The target is large ribosomal subunit protein uL23 from Candidatus Blackburnbacteria, possibly just one domain of it.

Target sequence: MFIKPLVTEKTLHVAQTDKQYTFLVEPGLDKYAIKKLVSENFGVHVVDIRTANIAGKQKRFGKKRTAAFKSDLKKAVVTLAEKETISFFEVEKKGKGKKRT

Starting antibody Fv, with heavy (H:) and light (L:) chains each numbered sequentially: VH: DVQLQESGPSLVKPSQTLSLTCSVTGDSITGNNWSWIRKFPGNRLEYMGYVLINGGARYNPSLKSRISITRDTSKNQYYLDLNSVTTEDTATYYCANGFYEYWGQGTLVTVSA VL: DIVLTQSPATLSVTPGNSVSLSCRASQSVHALLHWYQQKSHESPRLLIKAASRRVSGIPSRFSGSGSGTDFTLSINSVETEDFGMYFCQQVLHLPYTFGGGTKLEIK

Modelled complex:
């Protein structure tokens, strides 16, 4: 996944209380690129961003930790302009959907 | 397994509106952005625009006066409307998801009197 | 609009040899560049995302490098199924423009 919302109980709480939204992104992306990606893909204005690298998860049969550290993940926490939200971080809702031109 | 399929007319007359449908199966369209891209004769690709997860749309500025991209989440479809077409709009039209991992087969639309 | 210039326009190669395809952007796109293969009568196939990340299922002989304005797609030991068109696309700034393509053909 090029950019993916990281949705957990903790990140949902931080989105609700602090308007901070958490994503997993390609580790080769810098802060400017991530701000543009989030802004363009979610139709929002990113006013602040923090990033941190996360060690990649190991996923080999029989486990041998060798290949798994390829591509550590990068976590990005963005702050949006006032009144903007990202629907992935809203409380689960039913019947939503429909659209406009 | 996500699949996209374009449908619509293969022939449109100049000055009319070109209307295409992309039908998505294997996933819900509400979880992604969805794009329209076209390929002209001569292998030139043009990004046309996309509908966002929130239902809004964003467009190539060169098309902004003529283009509309919408979706119907109950049918799991999204749409392209291109107004006032000319022969220069003759192209193969593709739908694709927001990260370009899945593409439709493409549909050739010819604009001719 | 950000212009992507691909070179060469046509690249003739004998299967088994390695090649590099160039994509140059008119302004920095950071690492937000994708590479595609398109064979006759098919839709584009995403090979490389974010300049260097190979998509799942793409053979390891494909690799991408570069950032900013200069990008390279490399194909080690070209196979007969690799012939066709290759396009780059920037995804930094709408419109998300494509390069003019490189045709990879058998020598």
């Amino acid at each position: 996944m090029f950019i993916k919302p990281l949705v957990t109980e903790k990140t949902l709480h931080v989105a609700q209380t602090d308007k901070q939204y958490t994503f997993l992104v390609e580790p080769g992306l810098d802060k400017y690129a991530i701000k543009k990606l989030v802004s363009e893909n979610f139709g929002v204005h990113v006013v602040d961003i923090r990033t941190a690298n996360i060690a990649g998860k190991q996923k080999r049969f029989g486990k041998k930790r060798t290949a798994a550290f390829k591509s550590d993940l990068k976590k990005a926490v963005v702050t949006l302009a006032e009144k903007e939200t990202i629907s992935f971080f809203e409380v689960e809702k039913k019947g939503k959907g429909k659209k406009r031109t | 397994d996500v699949q996209l399929q374009e449908s619509g007319p293969s022939l449109v007359k100049p000055s009319q509106t070109l209307s295409l449908t992309c039908s998505v199966t294997g996933d819900s369209i509400t979880g992604n952005n969805w794009s329209w891209i076209r390929k002209f004769p001569g292998n030139r690709l043009e990004y046309m625009g996309y509908v966002l997860i929130n239902g809004g749309a964003r467009y190539n500025p060169s098309l902004k006066s003529r283009i509309s991209i919408t979706r119907d989440t109950s049918k799991n479809q999204y749409y392209l409307d291109l107004n006032s077409v000319t022969t220069e709009d003759t192209a193969t039209y593709y739908c694709a998801n927001g990260f370009y991992e899945y593409w439709g087969q493409g549909t050739l639309v010819t604009v001719s009197a | 609009d950000i212009v992507l210039t691909q070179s060469p326009a046509t690249l003739s190669v004998t299967p088994g040899n390695s090649v590099s395809l160039s994509c140059r952007a008119s302004q920095s796109v950071h690492a937000l560049l994708h590479w595609y293969q398109q064979k006759s009568h098919e839709s584009p196939r995403l090979l490389i995302k974010a300049a260097s990340r190979r998509v799942s299922g793409i053979p390891s002989r494909f690799s991408g490098s570069g950032s900013g304005t200069d990008f390279t797609l490399s194909i080690n030991s070209v196979e007969t199924e690799d012939f066709g068109m290759y396009f780059c696309q920037q995804v930094l700034h709408l419109p998300y423009t494509f390069g003019g393509g490189t045709k990879l053909e058998i020598k």

Every structure and every effect on binding described here is a computer prediction, with nothing measured.

## Phenylalanine in CDR-L2

What does L:A50→F do to the starting design? It is predicted to impair binding severely. The alanine sits against the target's F2 and E26, and with phenylalanine there, no reliable complex emerges. The ring probably needs more room than this spot offers, so the starting sequence remains the working design.

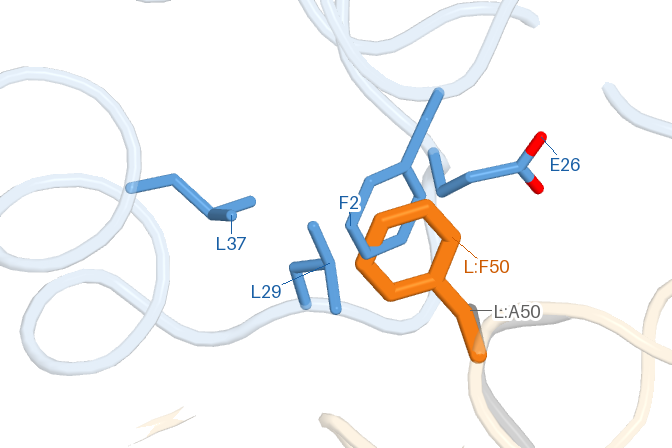
L:A50→F overlaid on the earlier pose near F2, E26, L29 and L37, with the old side chain gray, the new one orange and target residues blue. Only one of the repeated predictions is pictured each time, with dashes for its possible hydrogen bonds; the discussion ignores those that don't recur across predictions.

## Aspartate in CDR-H1

Can H:N33→D keep the shape while adding a charge? Predicted affinity falls sharply. The asparagine hydrogen-bonds to both the side chain and backbone of the target's N41, whereas the candidate has no dependable pose. Aspartate lacks the amide's hydrogen-bond donor, which may be the problem.

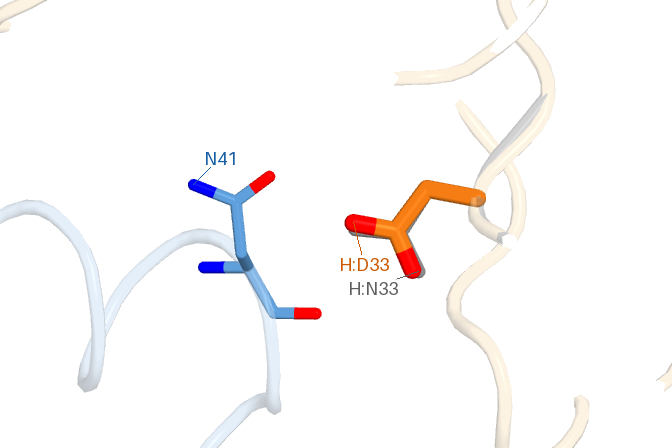
H:N33→D overlaid on the earlier pose beside the target's N41.

## Glutamate and serine

How do H:R58→E in CDR-H2 and L:H30→S in CDR-L1 fare together? The candidate is far inferior by the score, and its placement is uncertain. The arginine forms a salt bridge with the target's E40, which glutamate would likely repel. The histidine hydrogen-bonds to D30 and rests against D30 and Y32, a reach serine lacks. Either substitution could be responsible.

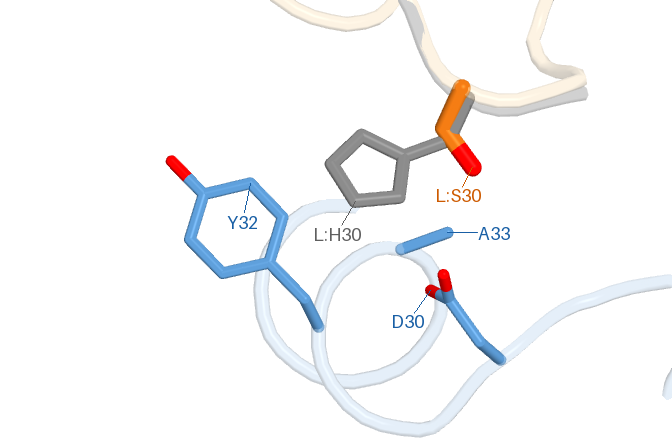
L:H30→S overlaid on the earlier pose near the target's D30, Y32 and A33.

## Aspartate and tyrosine

What if H:N33→D comes with L:H30→Y? The pair is predicted to diminish binding greatly, again leaving no trustworthy pose. The aspartate does this unaided, so we learn little about tyrosine as a partner for the target's D30 and Y32.

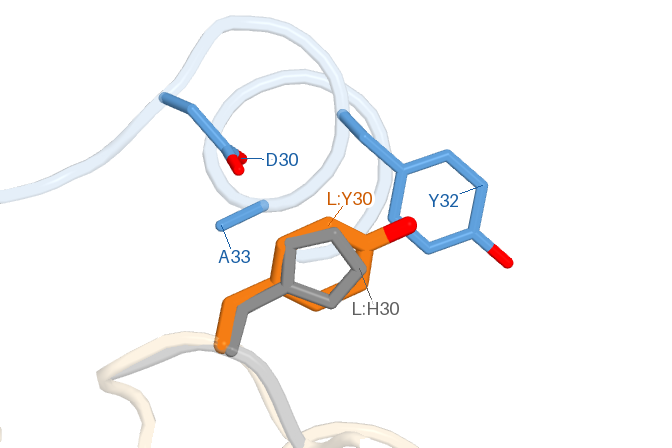
L:H30→Y overlaid on the earlier pose near the target's D30, Y32 and A33.

## A glycine in CDR-H2

Does H:G55→D make a difference? Predicted affinity falls steeply, and the complex cannot be modelled with confidence. The glycine has no consistent contact with the target, so contacts do not explain this. The loop may need a backbone shape that glycine adopts more easily.

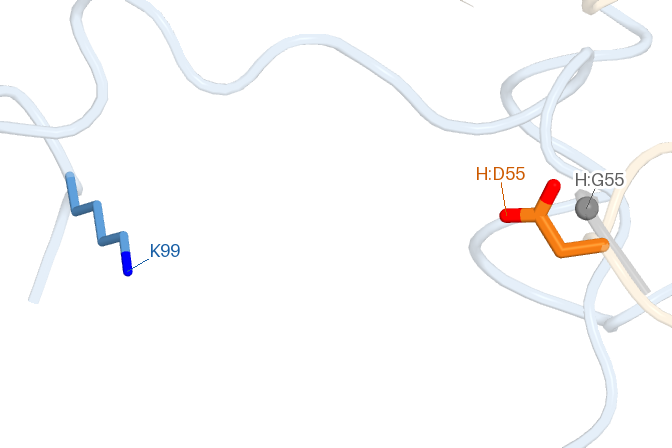
H:G55→D shown with the target's K99.

## Threonine and leucine

What comes of pairing H:I53→T in CDR-H2 with L:K49→L in the framework? Together they are predicted to improve binding, and both enter the working design. The lysine only grazes the target's M1, F2 and E26, while leucine settles against F2 and E26, plausibly giving the aromatic ring a better nonpolar neighbor.

At H:53, threonine keeps isoleucine's contact with F88 but gives up F42. H:L52 picks up N41 and G43, and H:N33 loses its bond to the N41 side chain. Neither substitution is tested alone, so the credit cannot be divided.

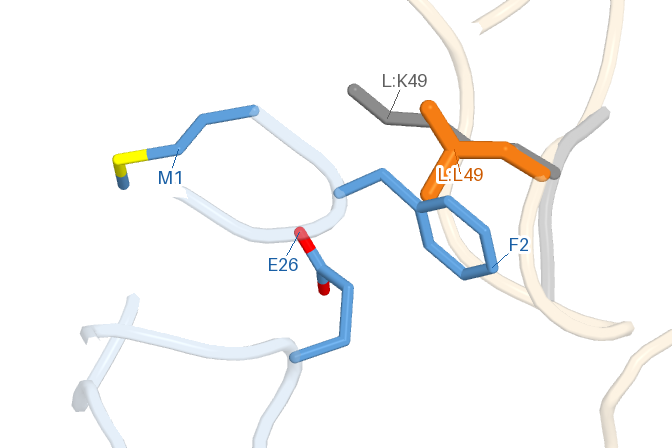
L:K49→L beside the target's M1, F2 and E26.

## Lysine in CDR-H2

How does the new working design respond to H:Y50→K? This substitution is predicted to boost binding and is carried forward. The tyrosine hydrogen-bonds to the backbone of the target's E40, and lysine bonds to N41 instead. A flexible, positive donor probably suits this polar stretch of helix with its neighboring acid.

H:N54 also gains a hydrogen bond to the F42 backbone. The gain comes despite H:L52 leaving F42 and G43, and L:Y96 fitting less closely against E40.

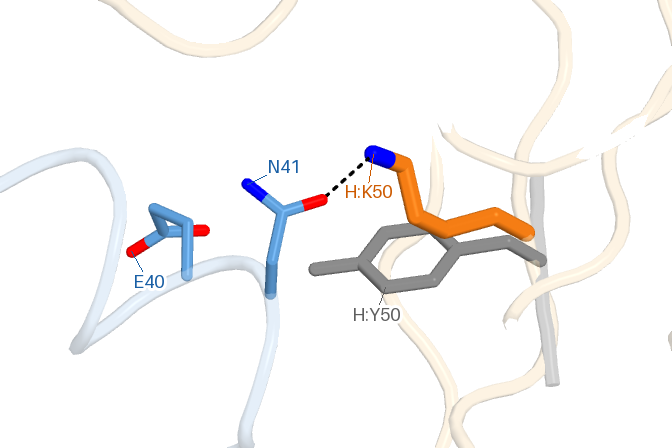
H:Y50→K beside the target's E40 and N41.

## Proline in CDR-H2

What follows from H:L52→P? The result is far inferior by the score. Proline leans on the target's N41 just as leucine does, and new contacts even appear between H:N33 and N41 and between L:L32 and L37. The contacts leave the drop unexplained, though leucine may support the loop's shape in a way other residues do not.

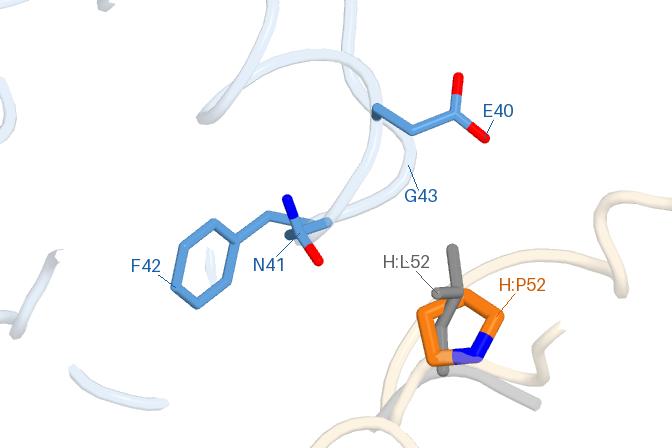
H:L52→P near the target's E40, N41, F42 and G43.

## Tyrosine in CDR-H2

Can H:R58→Y stand in for the arginine? It is predicted to impair binding. The salt bridge to the target's E40 disappears, and tyrosine merely brushes S39 and E40. H:K50 switches from N41 to the E40 backbone, H:L52 loses N41, and H:N33 gains a bond to it. Like the earlier glutamate candidate, this suggests that E40 favors a positive partner here.

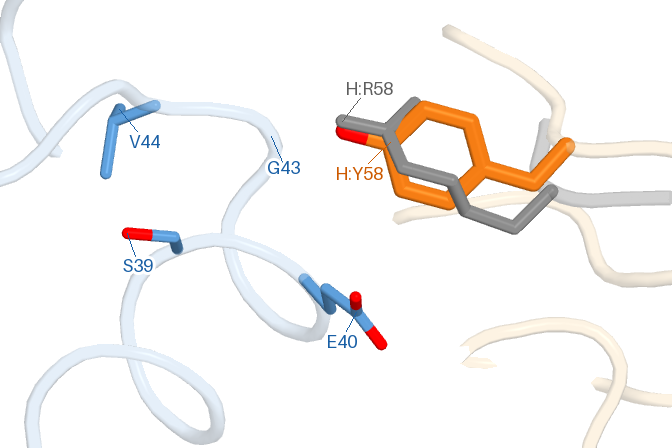
H:R58→Y near the target's S39, E40, G43 and V44.

## Aspartate in CDR-L3

What does L:L92→D bring? Predicted affinity falls a long way. Leucine lies against the target's Y32 and K36. Aspartate still touches Y32, hydrogen-bonds to both residues and forms a salt bridge with K36, which sounds attractive.

But the pose shifts. Although some heavy-chain packing is gained, H:K50 and H:L52 lose N41, and L:H30 loses its bond to D30. The new polar links apparently cannot replace leucine's nonpolar fit and the arrangement it supports.

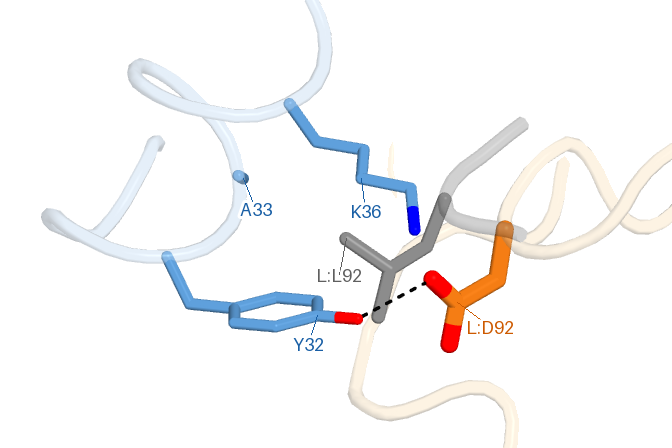
L:L92→D beside the target's Y32, A33 and K36.

## Serine and histidine

Where does H:N33→S with H:N54→H lead? The combination is predicted to diminish binding substantially. Serine hydrogen-bonds to the side chain of the target's N41 instead of its backbone. Histidine loses asparagine's bond to the F42 backbone and only skims F42 and G43.

H:T53 gains F42, but L:H30 loosens against D30 and L:A50 loses E26. The two backbone bonds may help position the antibody, though their effects cannot be separated.

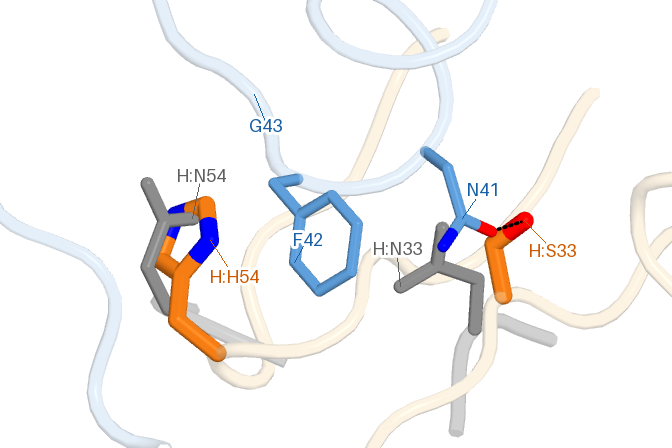
H:N54→H and H:N33→S near the target's N41, F42 and G43.

## Proline in CDR-H3

Does H:G98→P change the picture? This candidate is inferior by the score. Glycine makes only glancing contact with the target's N41, and proline has no lasting contact at all, while H:N33 engages N41 more closely. The contacts offer no clear cause, but the loop may benefit from glycine's freedom.

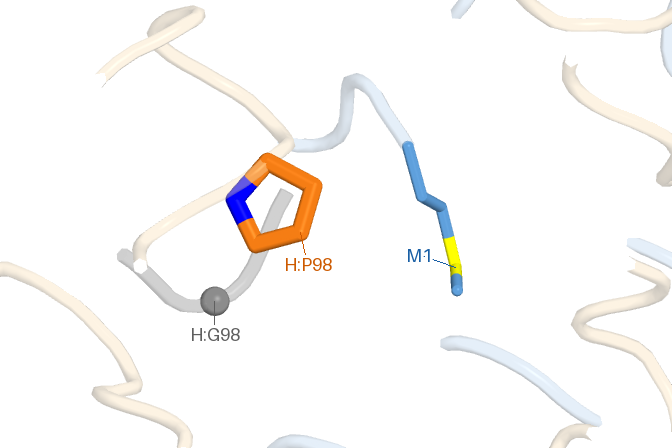
H:G98→P near the target's M1, with the old binder overlaid on the new pose.

## Aspartate and alanine

What happens with H:L52→D and H:G98→A together? Predicted affinity falls markedly. Aspartate gives up leucine's packing against the target's N41 and hovers at the edge of E40 through G43, while alanine, like glycine, hardly reaches N41.

H:N33 draws closer to N41, but H:K50 trades it for the E40 backbone, H:F99 loses it, and L:A50 loses E26. An acid near E40 may be unfavorable, although either substitution could contribute.

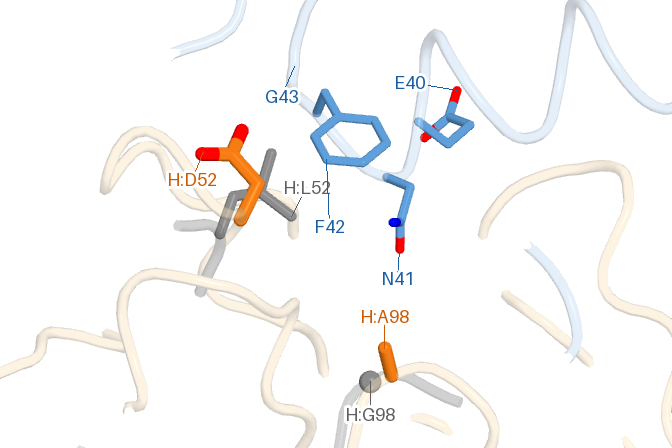
H:L52→D and H:G98→A near the target's E40, N41, F42 and G43.

## Methionine and glutamate

How about H:F99→M in CDR-H3 with L:A50→E? They are predicted to impair binding heavily, and no convincing pose is found. The phenylalanine nestles against the target's F2, I3 and N41, a surface that flexible methionine may cover less well. Glutamate puts extra bulk beside F2 and a like charge beside E26. This fits a preference for a small L:50 without isolating it.

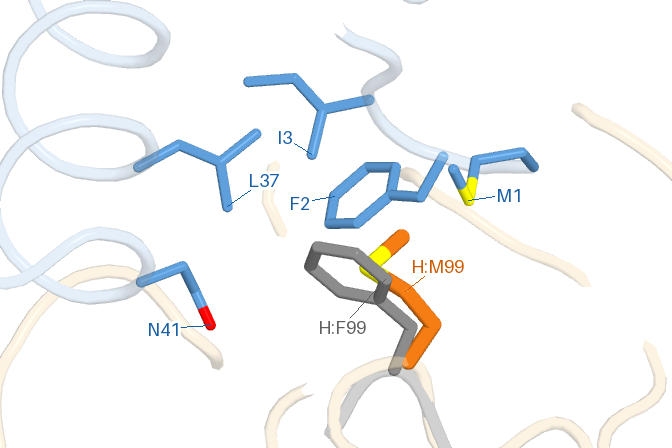
H:F99→M overlaid on the earlier pose near the target's M1, F2, I3, L37 and N41.

## Valine in CDR-L3

Is L:L92→V an even swap? It is predicted to diminish binding. Valine is nonpolar but shorter, and scarcely reaches the target's Y32 and K36, where leucine fits snugly. Taken with the aspartate result, this suggests that both length and nonpolar character count.

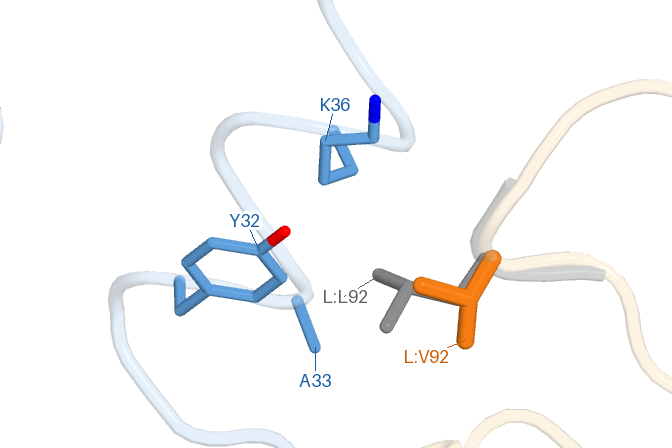
L:L92→V beside the target's Y32, A33 and K36.

## Asparagine and phenylalanine

What is the effect of H:L52→N plus L:H30→F? The pair is far inferior by the score, with no credible pose. Asparagine replaces the leucine resting on the target's N41. Phenylalanine keeps a ring but cannot make histidine's hydrogen bond to D30. Either change might account for the drop.

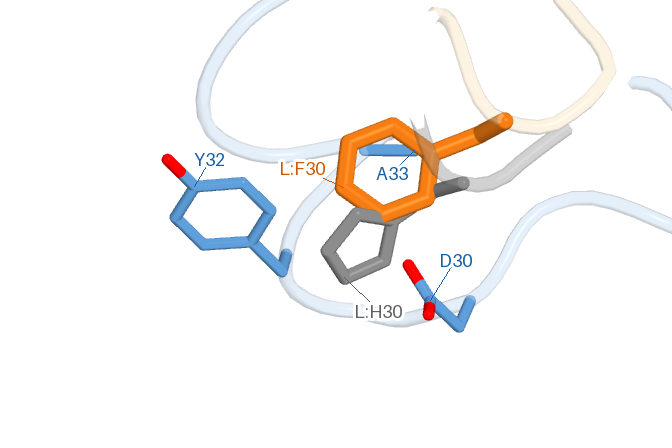
L:H30→F near the target's D30, Y32 and A33.

## Phenylalanine in CDR-H3

And what of H:E101→F? Predicted affinity is essentially unchanged, so the working design stays as it is. Glutamate only just reaches the target's M1, and phenylalanine makes no persistent contact. H:N33 gains a bond to N41 and L:L32 a contact with L37, to no clear benefit. The position appears peripheral.

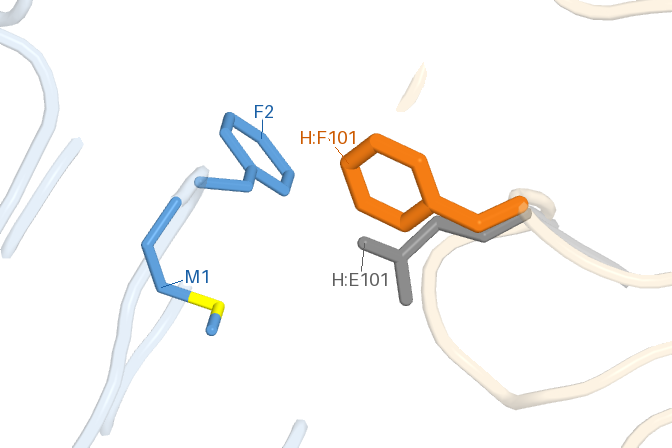
H:E101→F near the target's M1 and F2.

## What this target wants

The best design carries H:Y50→K, H:I53→T and L:K49→L. It has a confidently modelled interface and is far superior to the start by the score.

Its sequence: VH: DVQLQESGPSLVKPSQTLSLTCSVTGDSITGNNWSWIRKFPGNRLEYMGKVLTNGGARYNPSLKSRISITRDTSKNQYYLDLNSVTTEDTATYYCANGFYEYWGQGTLVTVSA VL: DIVLTQSPATLSVTPGNSVSLSCRASQSVHALLHWYQQKSHESPRLLILAASRRVSGIPSRFSGSGSGTDFTLSINSVETEDFGMYFCQQVLHLPYTFGGGTKLEIK

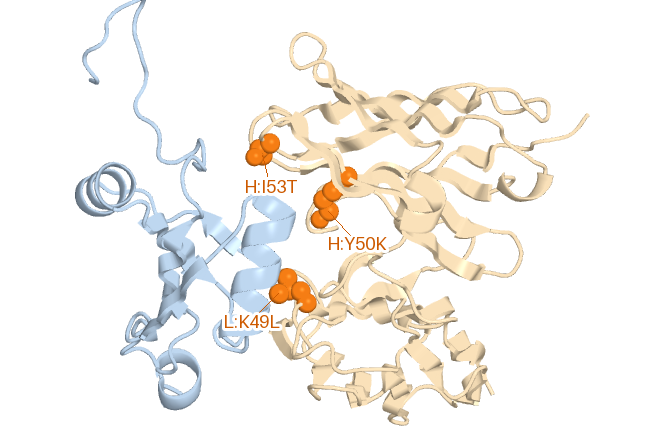
The whole final complex, with the target pale blue, the binder pale orange and side chains that differ from the start as orange spheres.

The predictions favor nonpolar and aromatic cover for the target's F2, supplied by H:F99, L:L32, L:H34, L:L49 and a small L:A50. Beside it, L:R53 pairs with E26, though that salt bridge is never tested directly.

Along the target's E40 to F42, they favor hydrogen-bond donors and positive charge. H:R58 and L:Y96 engage E40, H:K50 bonds to N41, and H:N33 and H:N54 hold the backbone of N41 and F42, with H:L52 packed alongside.

At Y32 and K36, the modelled preference is for the full nonpolar reach of L:L92. Histidine at L:30 appears to suit D30 and Y32, although it is only ever replaced alongside another residue.

The predictions argue against bulk at L:50, acids facing E40 and N41, proline at H:52, and replacing the glycines at H:55 and H:98. They also warn against judging a substitution by its own new bonds, since a salt bridge gained at one residue can come with a poorer predicted fit overall.